Review of minibinder designs against a PadR family protein

The target was a transcription regulator PadR N-terminal domain-containing protein.

Target sequence: MSVSHTLLALLEPGPRHGYDLKRAYDEQFGQDRPLAYGQVYSTLSRLLRNGMVEVAGVESGDGPERKRYTITDSGVTDVETWLGTPESPEPYLQNTLYTKVVLALLSGRSANAVLDAQRSEHLKVMRELTKRKINGDLADQLICDHALFHLEADLRWLELTAARLDELAKVVR

Starting binder sequence: MKELVEALEKFAESFKDEEFRAILQNFLERFKADNGDSDNPDDLINAMDRLAEKYGKKFEPEIGDAHQFIMDFLN

Predicted complex (target, then binder):
């Protein structure tokens, strides 16, 4: 999972304090593993240096000054590129795919495009495995079949998710 | 690192909440005793995250303010 792209995308609705950004992340993605404060602020520091975010305002109350961060045009482009780039089919891929689908829905981008691009990449890898299986010995066949079964399960998940996007959009914010 | 901890001690005085200010000041005192030889700022950041696990729900904005200060200093 790309924490930097996720935090960046969560800034698209408007400027946020770092602690509010942590809260937004944890609500959507952090039920099992909340994001540490150090990781939030170190990621924001890197995003500032790279020009992906900027400081939108500094607020003072009865305590220390508190920055609000906002995404830049470069940051928006970076999020869009990341959402449009399919992931390699690997174990635990679902966390990143689910994250991309949710972030596309929240930003008004096409979650169907994310899922379609990923499906195409899965099919490409499956064709490569099928070629290796046909040309291989028994060990190659068993290794390829194991990988093909996992990719088939991923395809079923992609289809299920695509069919339920309208429902998912109603439960995310 | 010594300069960062000293700066954070001064920064701690800016908090109006006496409970959080005391928590942070005590944390820094203990950190210095346990980590006086460290030149690695990650030791402070990790220790602050452990503090946040204990107090972060009550003091979310203040924990954030401390982490913001650390990252601004290191920047």
């Amino acid at each position: 999972m790309s924490v930097s792209h996720t935090l960046l995308a969560l800034l698209e609705p408007g400027p946020r304090h770092g602690y509010d950004l942590k809260r937004a992340y944890d609500e959507q993605f952090g039920q099992d593993r909340p994001l540490a404060y150090g990781q939030v602020y170190s990621t924001l520091s890197r995003l500032l240096r790279n020009g992906m975010v900027e400081v939108a305002g500094v607020e003072s109350g009865d305590g220390p000054e508190r920055k609000r961060y906002t995404i830049t045009d470069s940051g928006v482009t970076d999020v869009e590129t990341w959402l449009g780039t399919p992931e390699s089919p690997e174990p635990y891929l679902q966390n990143t795919l689910y994250t991309k689908v949710v972030l596309a829905l929240l930003s008004g981008r096409s979650a169907n495009a994310v899922l379609d691009a990923q499906r195409s990449e899965h099919l490409k890898v499956m064709r490569e495995l099928t070629k290796r299986k046909i040309n291989g010995d028994l060990a190659d066949q068993l290794i390829c079949d194991h990988a093909l079964f996992h990719l088939e399960a991923d395809l079923r998940w992609l289809e299920l998710t695509a069919a339920r996007l309208d429902e998912l959009a109603k439960v995310v914010r | 690192m010594k300069e960062l901890v000293e700066a954070l001690e001064k920064f701690a005085e800016s908090f109006k909440d006496e409970e959080f200010r005391a928590i942070l000041q005590n944390f820094l005192e203990r950190f210095k005793a346990d980590n006086g030889d460290s030149d690695n700022p990650d030791d402070l950041i990790n220790a602050m995250d452990r503090l946040a696990e204990k107090y972060g729900k009550k003091f979310e904005p203040e924990i954030g303010d401390a982490h913001q200060f650390i990252m601004d200093f290191l920047n």

All structures and outcomes described here were computed from models of the binding interface, not measured.

Round 1 introduced Ala52→Ile, Glu60→Trp and Gly64→Trp into the starting binder and was predicted to weaken binding greatly. In the parent, Ala52 rested against target Tyr37, Glu60 formed a salt bridge with target Arg23, and Gly64 grazed target Tyr37 and Tyr41. The variant could not be placed reliably and was dropped. Added bulk may have crowded the tyrosines.

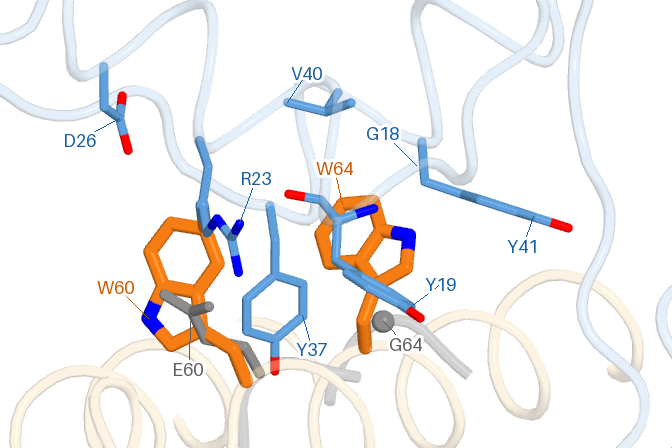
Glu60→Trp and Gly64→Trp near target Tyr19, Arg23, Tyr37 and Tyr41, with old side chains in gray, new ones in orange and target residues in blue. Dashes in these pictures mark polar contacts in a single prediction; some don't hold up in repeat predictions, and the text doesn't count them.

Round 2 tried Gln68→Phe and Met71→Asn, and predicted affinity decreased sharply. Both positions, in the binder's fourth helix, had touched target Tyr41. Gln68 also hydrogen-bonded to the backbone of target Glu65 and Lys67, which a phenyl ring cannot do, and asparagine offers less nonpolar surface than methionine. Either could explain the uncertain pose. The starting binder remained the parent.

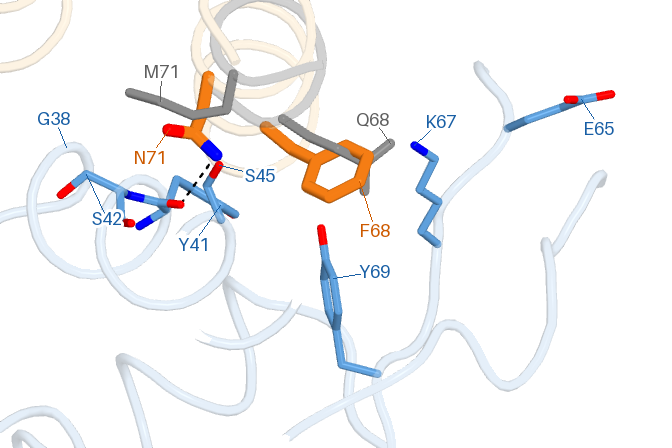
Gln68→Phe and Met71→Asn with target Tyr41, Ser42, Glu65 and Lys67.

In round 3, Lys16→Asn, Asp49→Asn and Gln68→Glu were together predicted to strengthen binding, and all were carried forward. Asn16, in a binder loop, kept contact with target Asp62 and added a hydrogen bond to its backbone. Asn49 retained the backbone bond to target Gly38 but lost that to Tyr37. Glu68 gave up the backbone bond to target Glu65, kept that to Lys67 and gained one to Tyr69, whose hydroxyl is a natural partner for a carboxylate. Binder Ser14 also settled against target Pro64. The new bonds plausibly outweighed the lost ones.

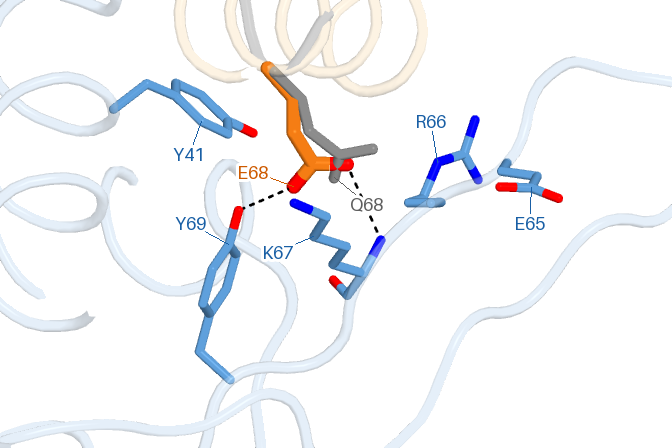
Gln68→Glu with target Tyr41, Glu65, Lys67 and Tyr69.

Round 4 added Glu60→Pro and Glu62→Gln. Predicted affinity increased, and this became the parent. The mutated residues' own contacts did not explain the gain: Pro60 lost the salt bridge to target Arg23 and only brushed Tyr19 and Tyr37, while position 62 stayed at the fringe of target Arg66. Elsewhere, the backbone of binder Gly56 hydrogen-bonded to target Tyr37 and binder His67 reached target Gly38, though binder Ser14 eased away from target Pro64. Proline early in the fourth helix may have seated it differently.

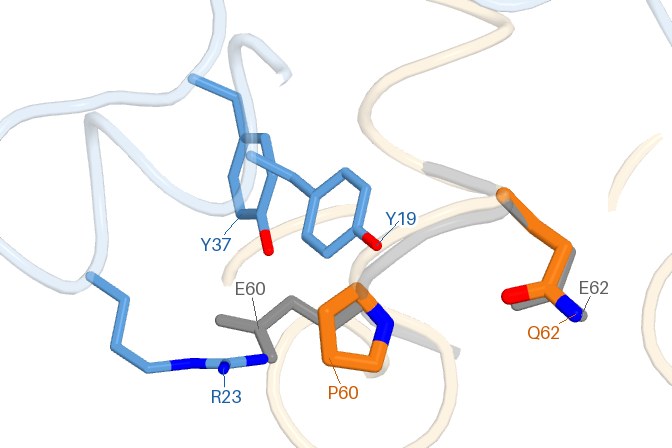
Glu60→Pro and Glu62→Gln with target Tyr19, Arg23 and Tyr37.

Round 5 paired Pro60→Lys with Asp72→Asn and was predicted to diminish binding severely, so the parent stood. No dependable pose emerged. Neutral asparagine could not preserve the salt bridge from Asp72 to target Lys67, and lysine replaced a rigid residue with a positive charge where glutamate had once met target Arg23. Either might have been responsible.

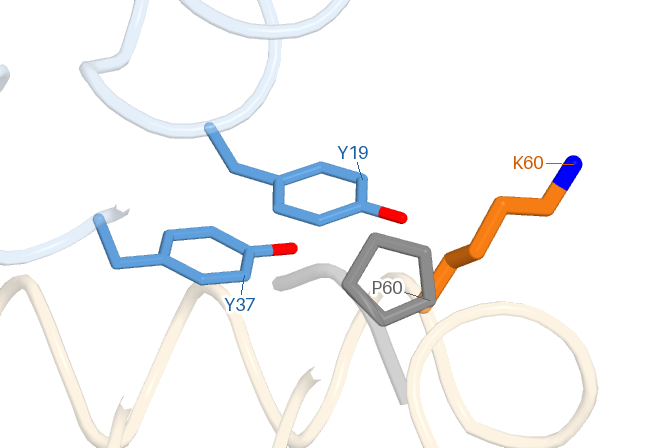
Pro60→Lys beside target Tyr19 and Tyr37.

With Gly64→Ser and Met71→Glu in round 6, predicted affinity decreased steeply, and the pair was discarded. Both residues actually gained contacts. Ser64 touched target Tyr19 and Tyr37 and hydrogen-bonded to Tyr41, while Glu71 reached target Ser45 as well as Tyr41 and Ser42. Binder Asp65 also leaned against target Arg66. However, binder Asn49 and His67 lost hold of target Gly38, and binder Gly56 lost its bond to target Tyr37. The extra atom bulk at position 64 may have nudged the helix away, or a charge at 71 may have been costly to bury.

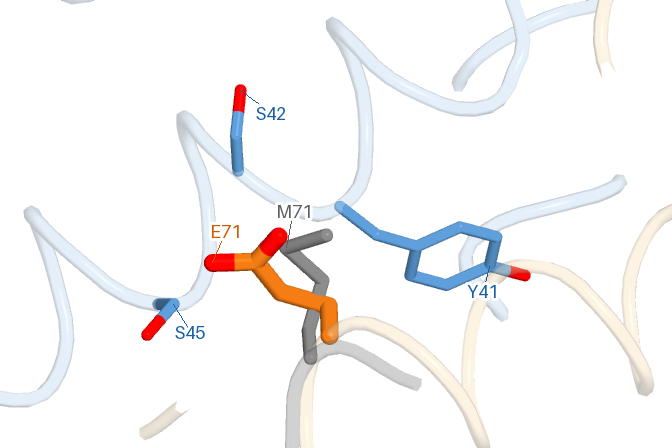
Met71→Glu with target Tyr41, Ser42 and Ser45.

Round 7 combined Gln62→Asn, Ile63→Gln and Asn75→Gly, which were predicted to weaken binding greatly and were not kept. Gln62 had been peripheral, but Ile63 had supplied nonpolar contact to target Tyr37, and the terminal Asn75 had hydrogen-bonded to target Ser45 and Arg49. A polar residue at 63 and the missing side chain at 75 seemed the likelier reasons that the binding mode became uncertain.

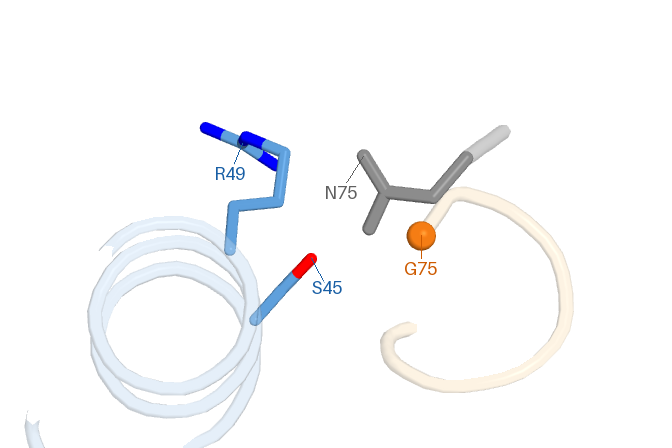
Asn75→Gly with target Ser45 and Arg49, the variant overlaid on the parent's pose.

For Ser14→Gln, Ala52→Ile and Pro60→Phe in round 8, predicted affinity again decreased sharply, leaving the parent unchanged. Ser14 had skimmed the target's Gly63–Pro64 loop, while Ala52 and Pro60 lay by target Tyr37. All the replacements were larger, and the variant had no trustworthy placement. Like round 1, it included Ile52, which hinted at crowding there without isolating it.

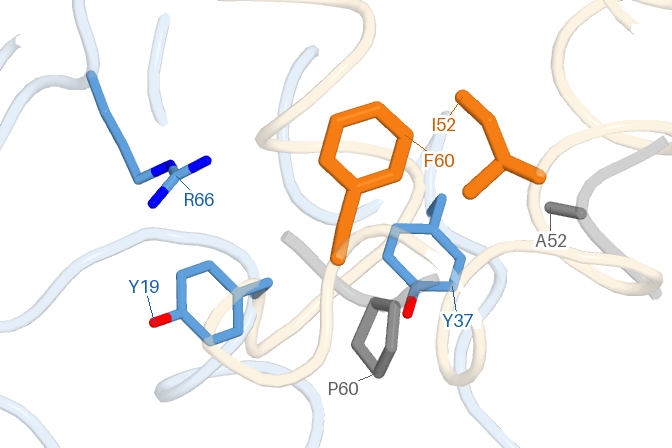
Pro60→Phe and Ala52→Ile with target Tyr19, Tyr37 and Arg66, the variant overlaid on the parent's pose.

Round 9 tested Ser14→Val and Asn49→Thr. The pair was predicted to diminish binding greatly and was set aside. Val14 made fuller contact with target Pro64, but Thr49 had no consistent partner on the target, and the binder shifted. Threonine may have been too short to reach the backbone of target Gly38, as aspartate and asparagine had.

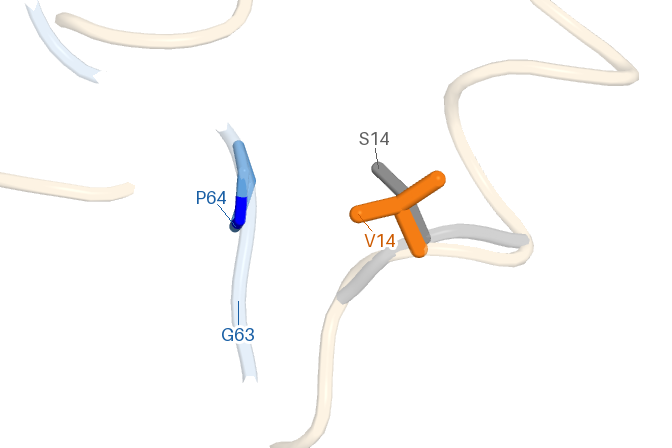
Ser14→Val beside target Gly63 and Pro64.

Pro61→Asp, the only mutation in round 10, was predicted to weaken binding severely, and proline was retained. Its ring had lain against target Tyr19, whereas the aspartate variant could not be positioned with any certainty. Trading a rigid, nonpolar ring for a charge probably removed both a good match for the tyrosine and a restraint on the start of the fourth helix.

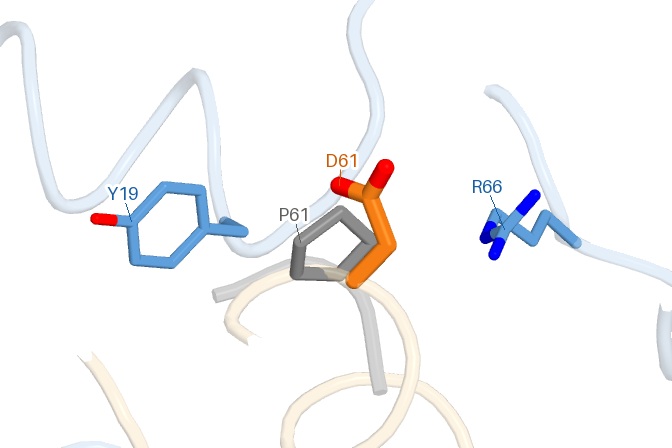
Pro61→Asp with target Tyr19 and Arg66.

In round 11, Ala52→Leu alone caused a large decrease in predicted affinity and was rejected. Alanine in the third helix had fitted against target Tyr37, and leucine left the pose unresolved. Together with the isoleucine variants, this suggested room for a methyl group but little more, even when the replacement was hydrophobic.

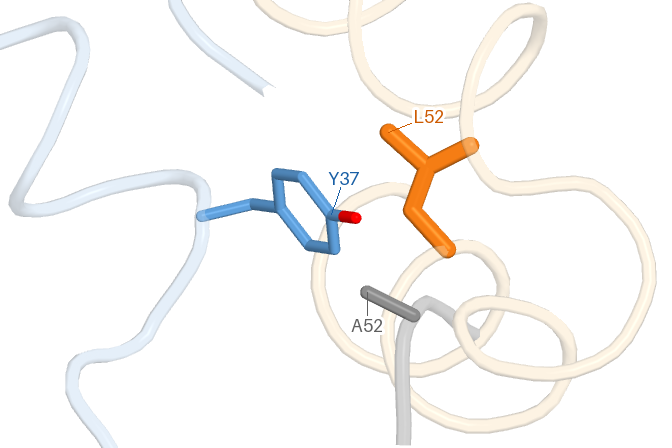
Ala52→Leu beside target Tyr37.

Round 12 made His67→Phe, which was predicted to boost binding and became the parent. Phenylalanine touched the same target residues as histidine had: Tyr37, Gly38 and Tyr41. The gain therefore probably came from a better chemical match. Histidine had made no hydrogen bond to the target, so a nonpolar ring could fill this aromatic site without burying unpaired nitrogens.

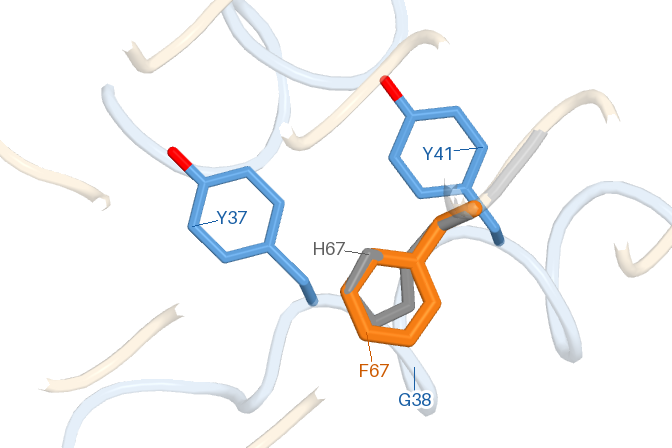
His67→Phe with target Tyr37, Gly38 and Tyr41.

Round 13 restored starting residues through Asn16→Lys and Glu68→Gln. Predicted affinity decreased, so Asn16 and Glu68 stayed. Lys16 still touched target Asp62 but lost the bond to its backbone. Gln68 regained the backbone bond to target Glu65 but lost Tyr69. This supported a contribution from at least one of these positions in round 3, without separating them.

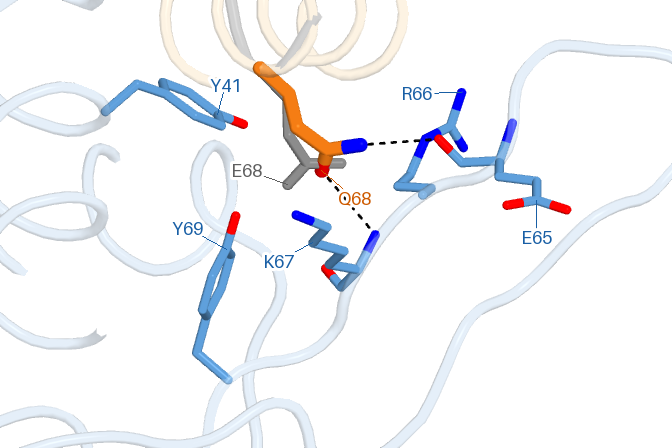
Glu68→Gln with target Tyr41, Glu65, Lys67 and Tyr69.

Glu68→His and Asp72→Asn, in round 14, were predicted to diminish binding sharply and were not adopted. Glu68 had bonded to target Tyr69 and the Lys67 backbone, and Asp72 had paired with the charge of that lysine. Removing both carboxylates plausibly undid the grip on this target strand, and no reliable pose remained. Asn72 had also featured in round 5, but was never tested alone.

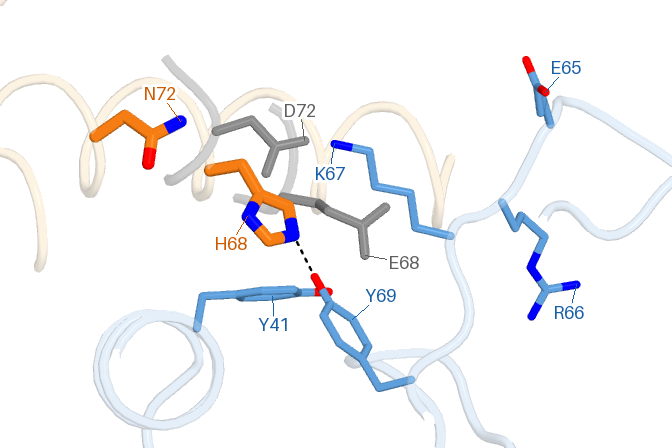
Glu68→His and Asp72→Asn with target Tyr41, Lys67 and Tyr69.

Round 15 tried Gly64→Phe by itself, and predicted affinity decreased greatly, so glycine was kept. It had only grazed target Tyr37 and Tyr41, yet adding a ring left the binder without a credible placement. Given the tryptophan and serine variants too, the sparse contact probably reflected a helix lying too close to the target to accommodate a side chain comfortably.

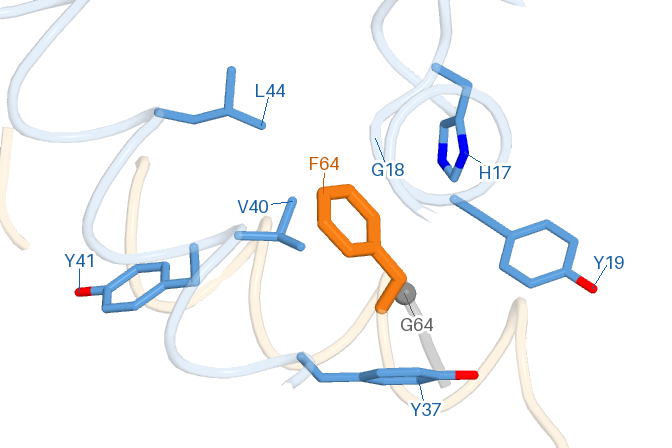
Gly64→Phe with target Tyr19, Tyr37, Val40 and Tyr41.

The best design was the round 12 variant, carrying Lys16→Asn, Asp49→Asn, Glu60→Pro, Glu62→Gln, His67→Phe and Gln68→Glu. It was predicted to bind far more strongly than the starting binder, with a confidently modelled interface.

Final binder sequence: MKELVEALEKFAESFNDEEFRAILQNFLERFKADNGDSDNPDDLINAMNRLAEKYGKKFPPQIGDAFEFIMDFLN

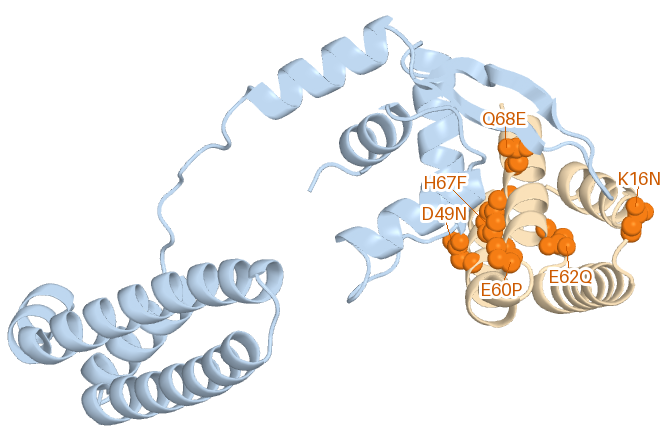
The final complex, with the target in pale blue, the binder in pale orange and side chains that differ from the start as orange spheres.

The predictions favored a close, largely nonpolar fit to target Tyr19, Tyr37 and Tyr41. Single mutations gave the clearest evidence: the binder did best with a small alanine at 52, proline at 61, glycine at 64 and phenylalanine at 67. Nonpolar Ile63 and Met71 completed that face, while binder Phe11 and Phe15 covered target Pro64.

Around this core, the models favored well-placed polar groups, though these were changed only in combination or not at all. Binder Asn16 and Asn49 bonded to the backbone of target Asp62 and Gly38, and binder Asn75 to target Ser45 and Arg49. Acidic binder residues at 65, 68 and 72 engaged target Arg66, Tyr69 and Lys67, respectively. The salt bridge to target Arg23 appeared dispensable, with proline at binder position 60 in the best design. The predictions argued most directly against bulk at binder positions 52 and 64 and aspartate at 61, and more tentatively against polar replacements at 63 and 71, threonine at 49, or loss of the charges at 68 and 72.